User: How can a minibinder cover greasy side chains on a surface that also carries many charges? The target is large ribosomal RNA subunit accumulation protein YceD from Sulfuricystis, possibly just one domain of it.

Target sequence: MRQIAGIAIDSLAFAREGRHLVGQLAVNALPRLADLLANDAGVLACDVSGGRNEAGKLYLRLKVTGELHLICSRCLEAMPLPLAIDSQVLLVPPGAPWPDEALEDDSADAVEALGEQLVAELVEDELLLALPVAPRHDACGLPGGERNESARSPFAVLAKLK

Starting binder: QYRVVRTVIDTEEFTLSLIMTASGRLRPLYRDKRTGEELMPFVLYLSSDVSEAQLERASRLAERWPRRLLR

Model: It has to bury hydrophobic groups while leaving charged ones with partners or water. Every structure here is predicted, and every effect on binding comes from calculation rather than experiment.

User: What do p.Arg57Lys and p.Arg67Ala do to the starting binder?

Model: Predicted affinity falls. In the binder's helix, Lys57 forms a salt bridge with target Glu121, which arginine only grazed, while Ala67 gives up a faint contact with target Asp109. The new bridge evidently isn't enough, and the start remains the running best.

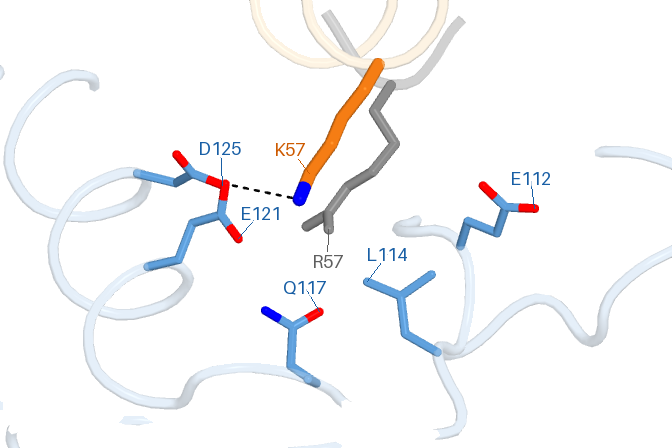
Binder change p.Arg57Lys near target Glu121 and Asp125, with the old side chain gray, the new one orange and target residues blue. Here and below, any dashes link polar atoms that lie close in one sampled model; only those that persist from model to model count as bonds in the text.

User: What about p.Val50Pro with p.Leu69Phe?

Model: Computed binding goes up, making this the running best. Binder position 69, late in the helix, trades leucine's contacts with target Phe155 and Leu158 for an aromatic ring against Val133. Loop position 50 has no lasting contact either way, though proline may stiffen it. Either change could be responsible.

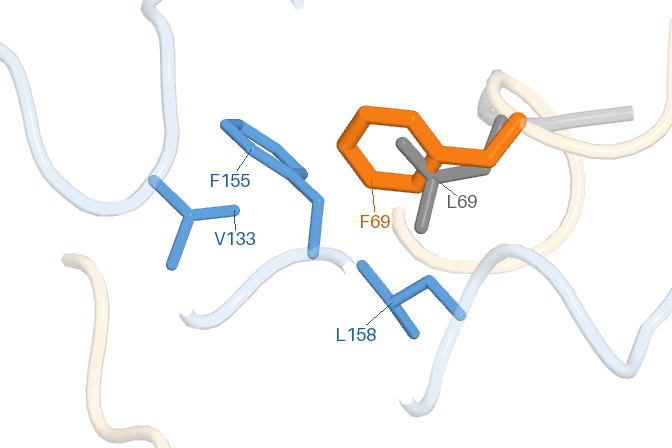
Binder change p.Leu69Phe with target Val133, Phe155 and Leu158.

User: And adding p.Tyr30Ile, p.Leu46Ile and p.Arg60Asn?

Model: They are predicted to weaken binding. On the binder's strands, Ile30 gains target Leu158 and Ile46 keeps Pro31 and Arg32. Helical Asn60 still meets target Trp98, but lacks the positive charge that suits an aromatic face. That may outweigh new packing elsewhere. Binder Arg27 also loses its salt bridge to target Asp35.

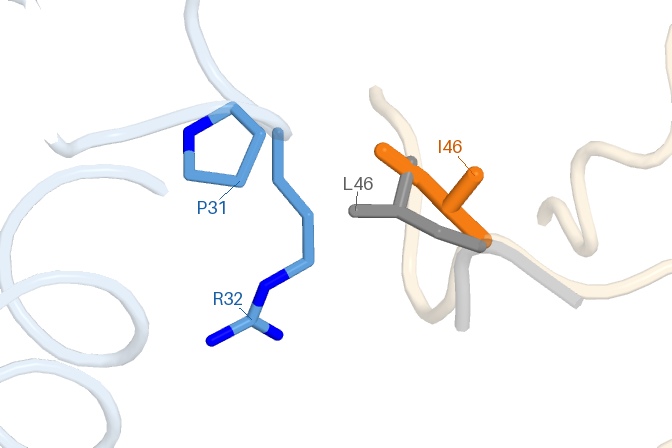
Binder change p.Leu46Ile beside target Pro31 and Arg32.

User: How does the running best take p.Glu37Ala and p.Phe42Tyr?

Model: It is far less likely to bind, by the model, and no reliable complex emerges. Binder Glu37, on a strand, had no stable contact, whereas Phe42, in a loop, rested against target Leu128. Tyrosine's hydroxyl might be poorly accommodated in that greasy spot.

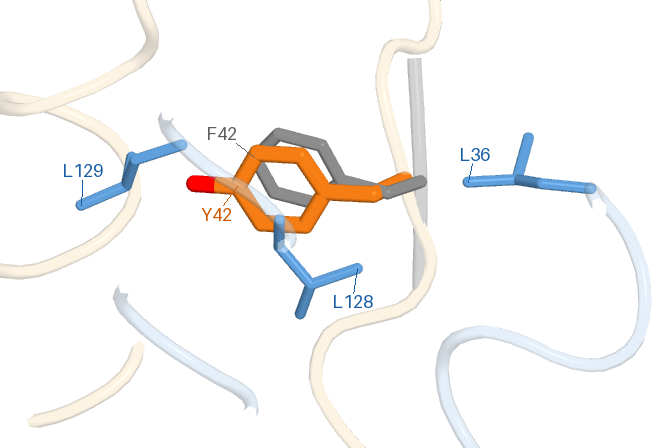
Binder change p.Phe42Tyr, overlaid on the earlier pose, near target Leu36, Leu128 and Leu129.

User: Suppose it carries p.Leu46Ser, p.Arg60Trp and p.Leu61Thr.

Model: Predicted affinity falls sharply, leaving the binder's placement uncertain. Binder Leu46 lay against target Pro31 and Arg32, and helical Leu61 against Asp125 and Leu129. Small polar replacements would cover less of both patches, while Trp60 puts a bulky ring where arginine met target Trp98.

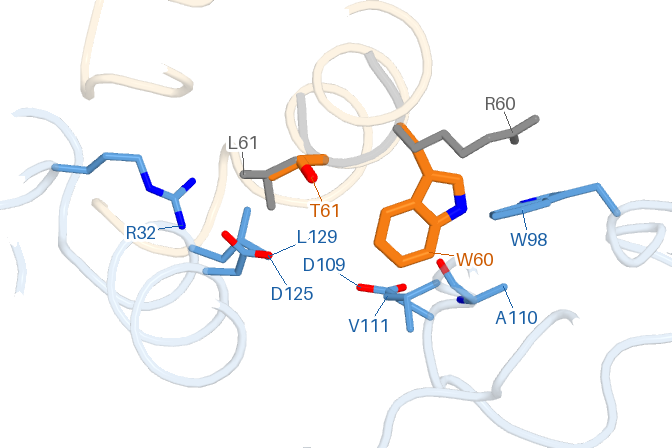
Binder changes p.Arg60Trp and p.Leu61Thr, overlaid on the earlier pose, with target Trp98, Asp125 and Leu129.

User: What happens with p.Arg60Pro and p.Arg68Asp?

Model: Computed binding goes down steeply, with no trustworthy pose. The binder's helical Arg68 paired with target Asp109 and Glu126 and leaned on Leu129. Aspartate would face those acids with a like charge, and Pro60 could distort the helix beside target Trp98.

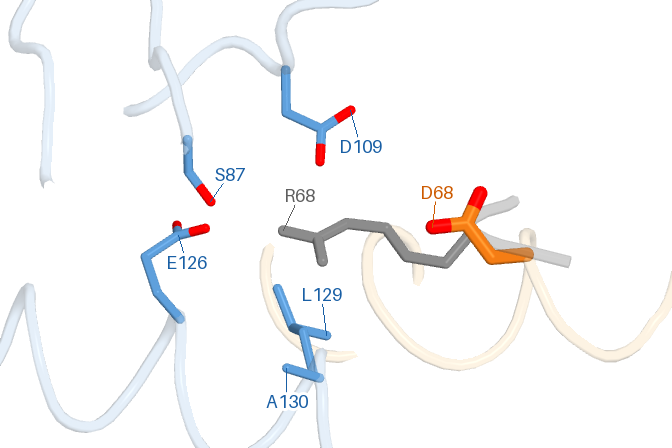
Binder change p.Arg68Asp, overlaid on the earlier pose, near target Asp109, Glu126 and Leu129.

User: How about p.Leu39Ala, p.Pro41Val and p.Arg60Leu?

Model: This design is predicted to weaken binding greatly, and its docking is unresolved. Binder Leu39 reached from a strand to target Val133, which alanine may be too short to do. Loop residue Pro41 only brushed target Leu36 but could shape the backbone, and Leu60 removes the charge beside target Trp98.

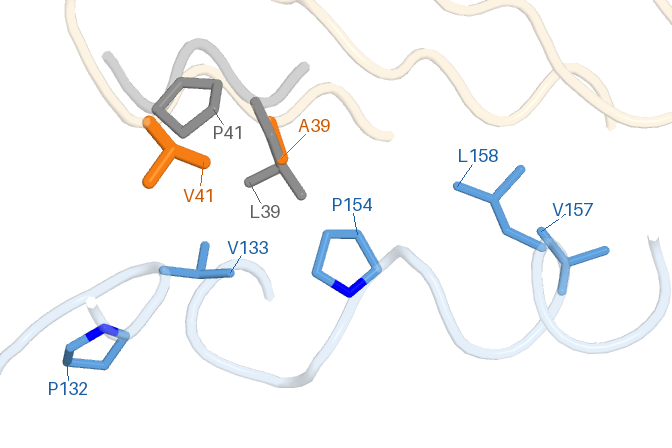
Binder changes p.Leu39Ala and p.Pro41Val with target Val133, Pro154 and Leu158.

User: What if p.Leu46Arg accompanies the reversion p.Phe69Leu?

Model: Predicted affinity falls. Binder Arg46 keeps both leucine's contacts and adds a hydrogen bond to the backbone of target Pro31, but brings positive charge near target Arg32. Binder Leu69 returns from target Val133 to Phe155 and Leu158, and the Arg27 bridge to target Asp35 disappears. The cost can't be assigned to one change.

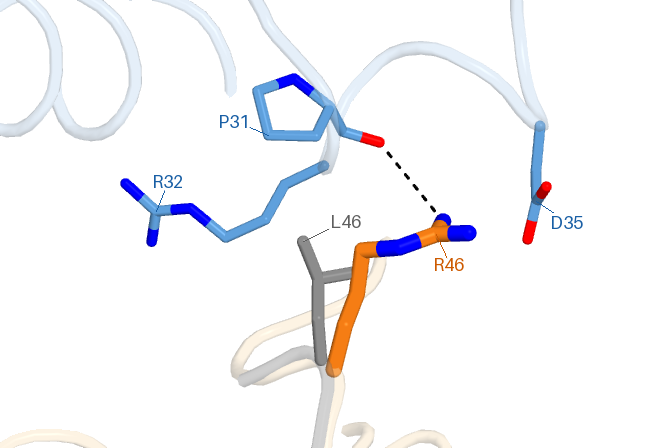
Binder change p.Leu46Arg with target Pro31, Arg32 and Asp35.

User: Consider p.Leu44Phe, p.Arg64Lys and p.Arg67Gln.

Model: By the model, binding becomes much less likely, and no dependable arrangement is found. Binder Leu44, on a strand, made a backbone hydrogen bond to target Arg32. In the helix, Arg64 bridged target Asp109 and Glu126, and Arg67 paired with Glu101. Lysine may span two acids less well than arginine's broad tip, and glutamine is uncharged.

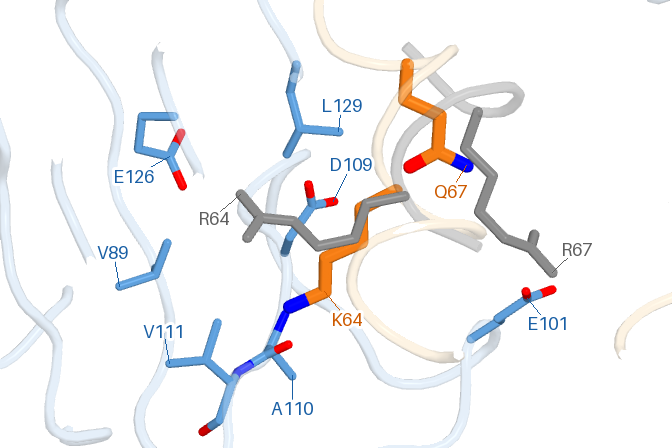
Binder changes p.Arg64Lys and p.Arg67Gln, overlaid on the earlier pose, near target Glu101, Asp109 and Glu126.

User: What comes of p.Phe14Met with p.Arg60Glu?

Model: Computed binding goes far down, without a credible complex. Binder Phe14, on a strand, had no persistent target contact, so suspicion leans toward position 60. Glutamate there reverses the charge beside target Trp98, on an already acidic surface.

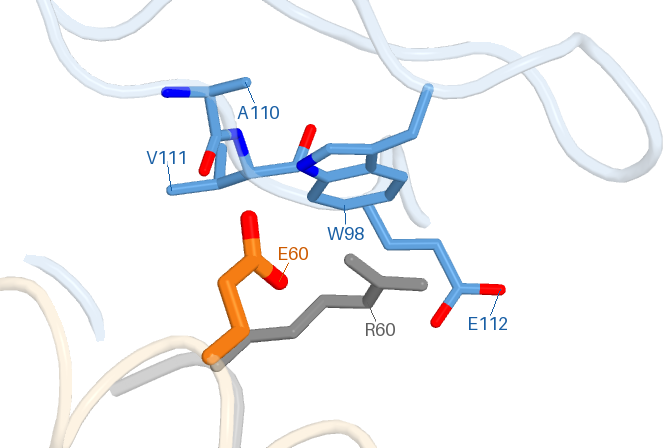
Binder change p.Arg60Glu, overlaid on the earlier pose, near target Trp98 and Glu112.

User: And p.Phe14Ile with p.Leu46Asp?

Model: The pair is predicted to weaken binding. Binder Ile14 picks up target Val157 and Leu161, and other residues gain contacts along that target helix. However, Asp46 hardly reaches target Pro31 and loses Arg32 despite their opposite charges, suggesting that this spot prefers nonpolar packing.

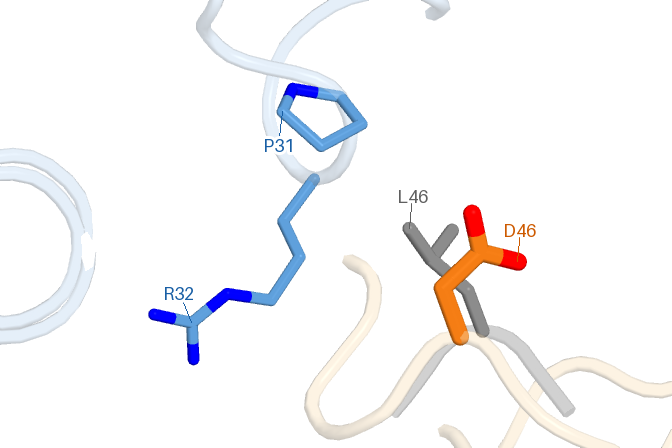
Binder change p.Leu46Asp beside target Pro31 and Arg32.

User: Where do p.Leu46Gln, p.Arg68His and p.Arg71Val lead?

Model: Predicted affinity falls. Binder His68 still touches target Leu129, but both salt bridges go, plausibly because histidine is shorter and mostly neutral. Gln46 merely skims target Pro31 and Arg32, and binder Trp65 loses target Val133. At the binder's tail, neither Arg71 nor Val71 holds a contact.

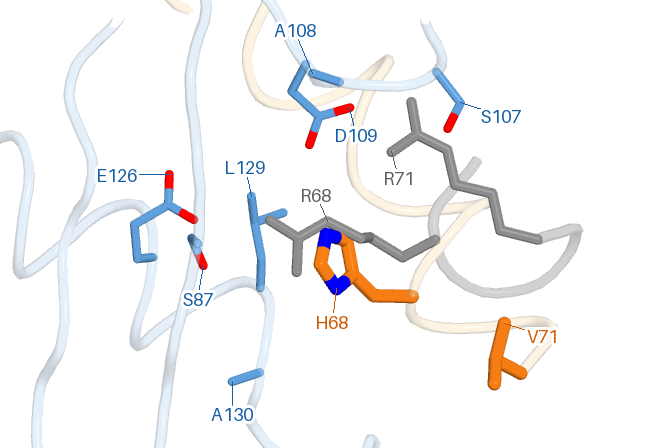
Binder changes p.Arg68His and p.Arg71Val with target Asp109, Glu126 and Leu129.

User: What about p.Leu46Val, p.Arg67Leu and p.Phe69Met?

Model: Computed binding goes up, and this design becomes the running best. Binder Val46, a good strand former, keeps target Arg32 but not Pro31. Leu67 gives up the bridge to target Glu101, Met69 only grazes Val133, and binder Arg27 loses target Asp35. These thinner contacts don't explain the gain.

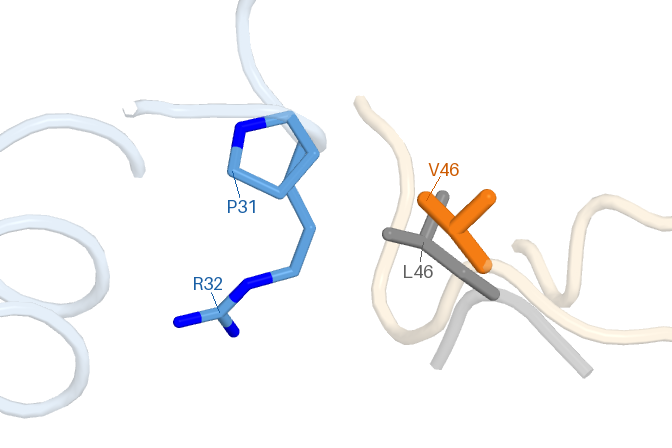
Binder change p.Leu46Val beside target Pro31 and Arg32.

User: On that background, what do p.Arg34Tyr, p.Leu44Glu and p.Arg60Pro do?

Model: Predicted affinity falls a long way, and the pose is no longer well defined. The binder's loop residue Arg34 had no regular partner. More likely causes are Glu44, which adds charge where the backbone bonded to target Arg32, and Pro60, which may bend the helix at target Trp98.

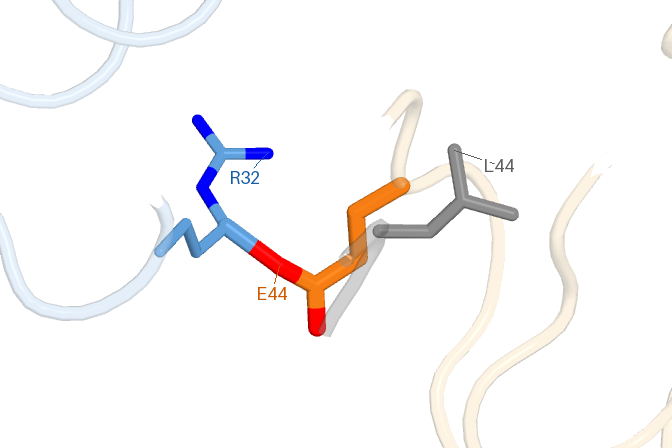
Binder change p.Leu44Glu with target Arg32.

User: And p.Arg34Pro, p.Leu44Ile and p.Arg60Ser?

Model: The model makes this design far less likely to bind and cannot place it reliably. Isoleucine could in principle keep the backbone bond to target Arg32, but Ser60 offers target Trp98 little surface and no charge. Pro34 might also strain the binder's loop.

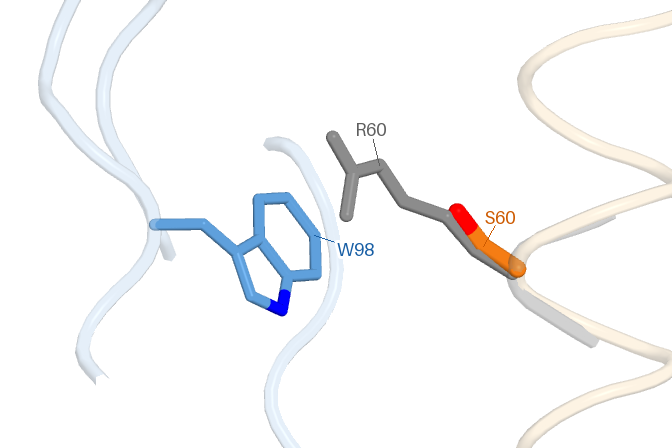
Binder change p.Arg60Ser, overlaid on the earlier pose, beside target Trp98.

User: What follows from p.Leu39Lys with p.Leu44Glu?

Model: They are predicted to weaken binding severely. Binder Leu39 covered target Val133, Pro154 and Phe155, whereas lysine scarcely meets Val133. Glu44 forms a salt bridge with target Arg32, but loses the backbone bond and sits near the like-charged Asp125. Binder Val43 and Val46 also leave Arg32, so one ion pair seems poor compensation.

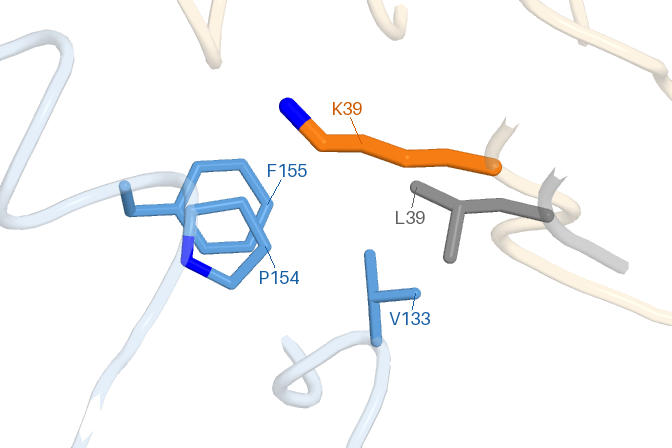
Binder change p.Leu39Lys with target Val133, Pro154 and Phe155.

User: Which design is best overall?

Model: The one carrying p.Leu46Val, p.Val50Pro, p.Arg67Leu and p.Leu69Met relative to the start. Its predicted affinity is far higher, and its interface is modelled with confidence.

Final binder: QYRVVRTVIDTEEFTLSLIMTASGRLRPLYRDKRTGEELMPFVLYVSSDPSEAQLERASRLAERWPLRMLR

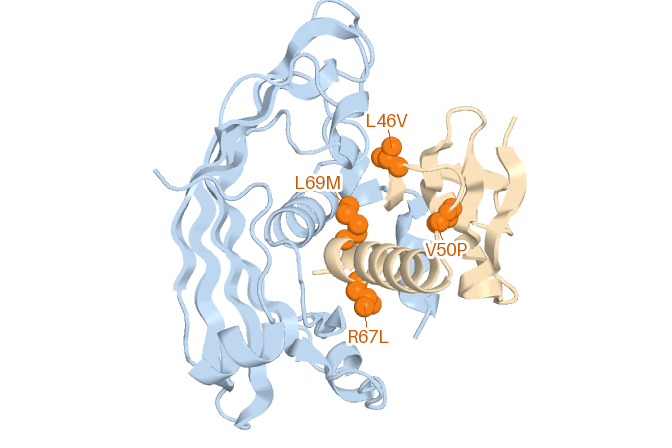
The whole final complex, with the target pale blue, the binder pale orange and side chains that differ from the start as orange spheres.

User: So what does this target want from a binder?

Model: The predictions favor hydrophobic packing bordered by arginines, though changes always came in groups, so each position's role is inferred. Binder Leu39, Phe42, Leu61 and Trp65 cover target Leu128, Leu129, Val133 and Phe155, while Phe14, Pro66 and Leu70 meet the helix around target Leu158. Binder Arg64 and Arg68 pair with target Asp109 and Glu126, and Arg60 lies against Trp98. Near target Arg32, the model favors Leu44 with its backbone hydrogen bond and a compact nonpolar residue such as Val46.

The predictions argue against polar or charged side chains at binder positions 39, 42, 44, 46 and 61, against replacing the arginines at 60, 64 and 68, and against trading packing for a single new salt bridge.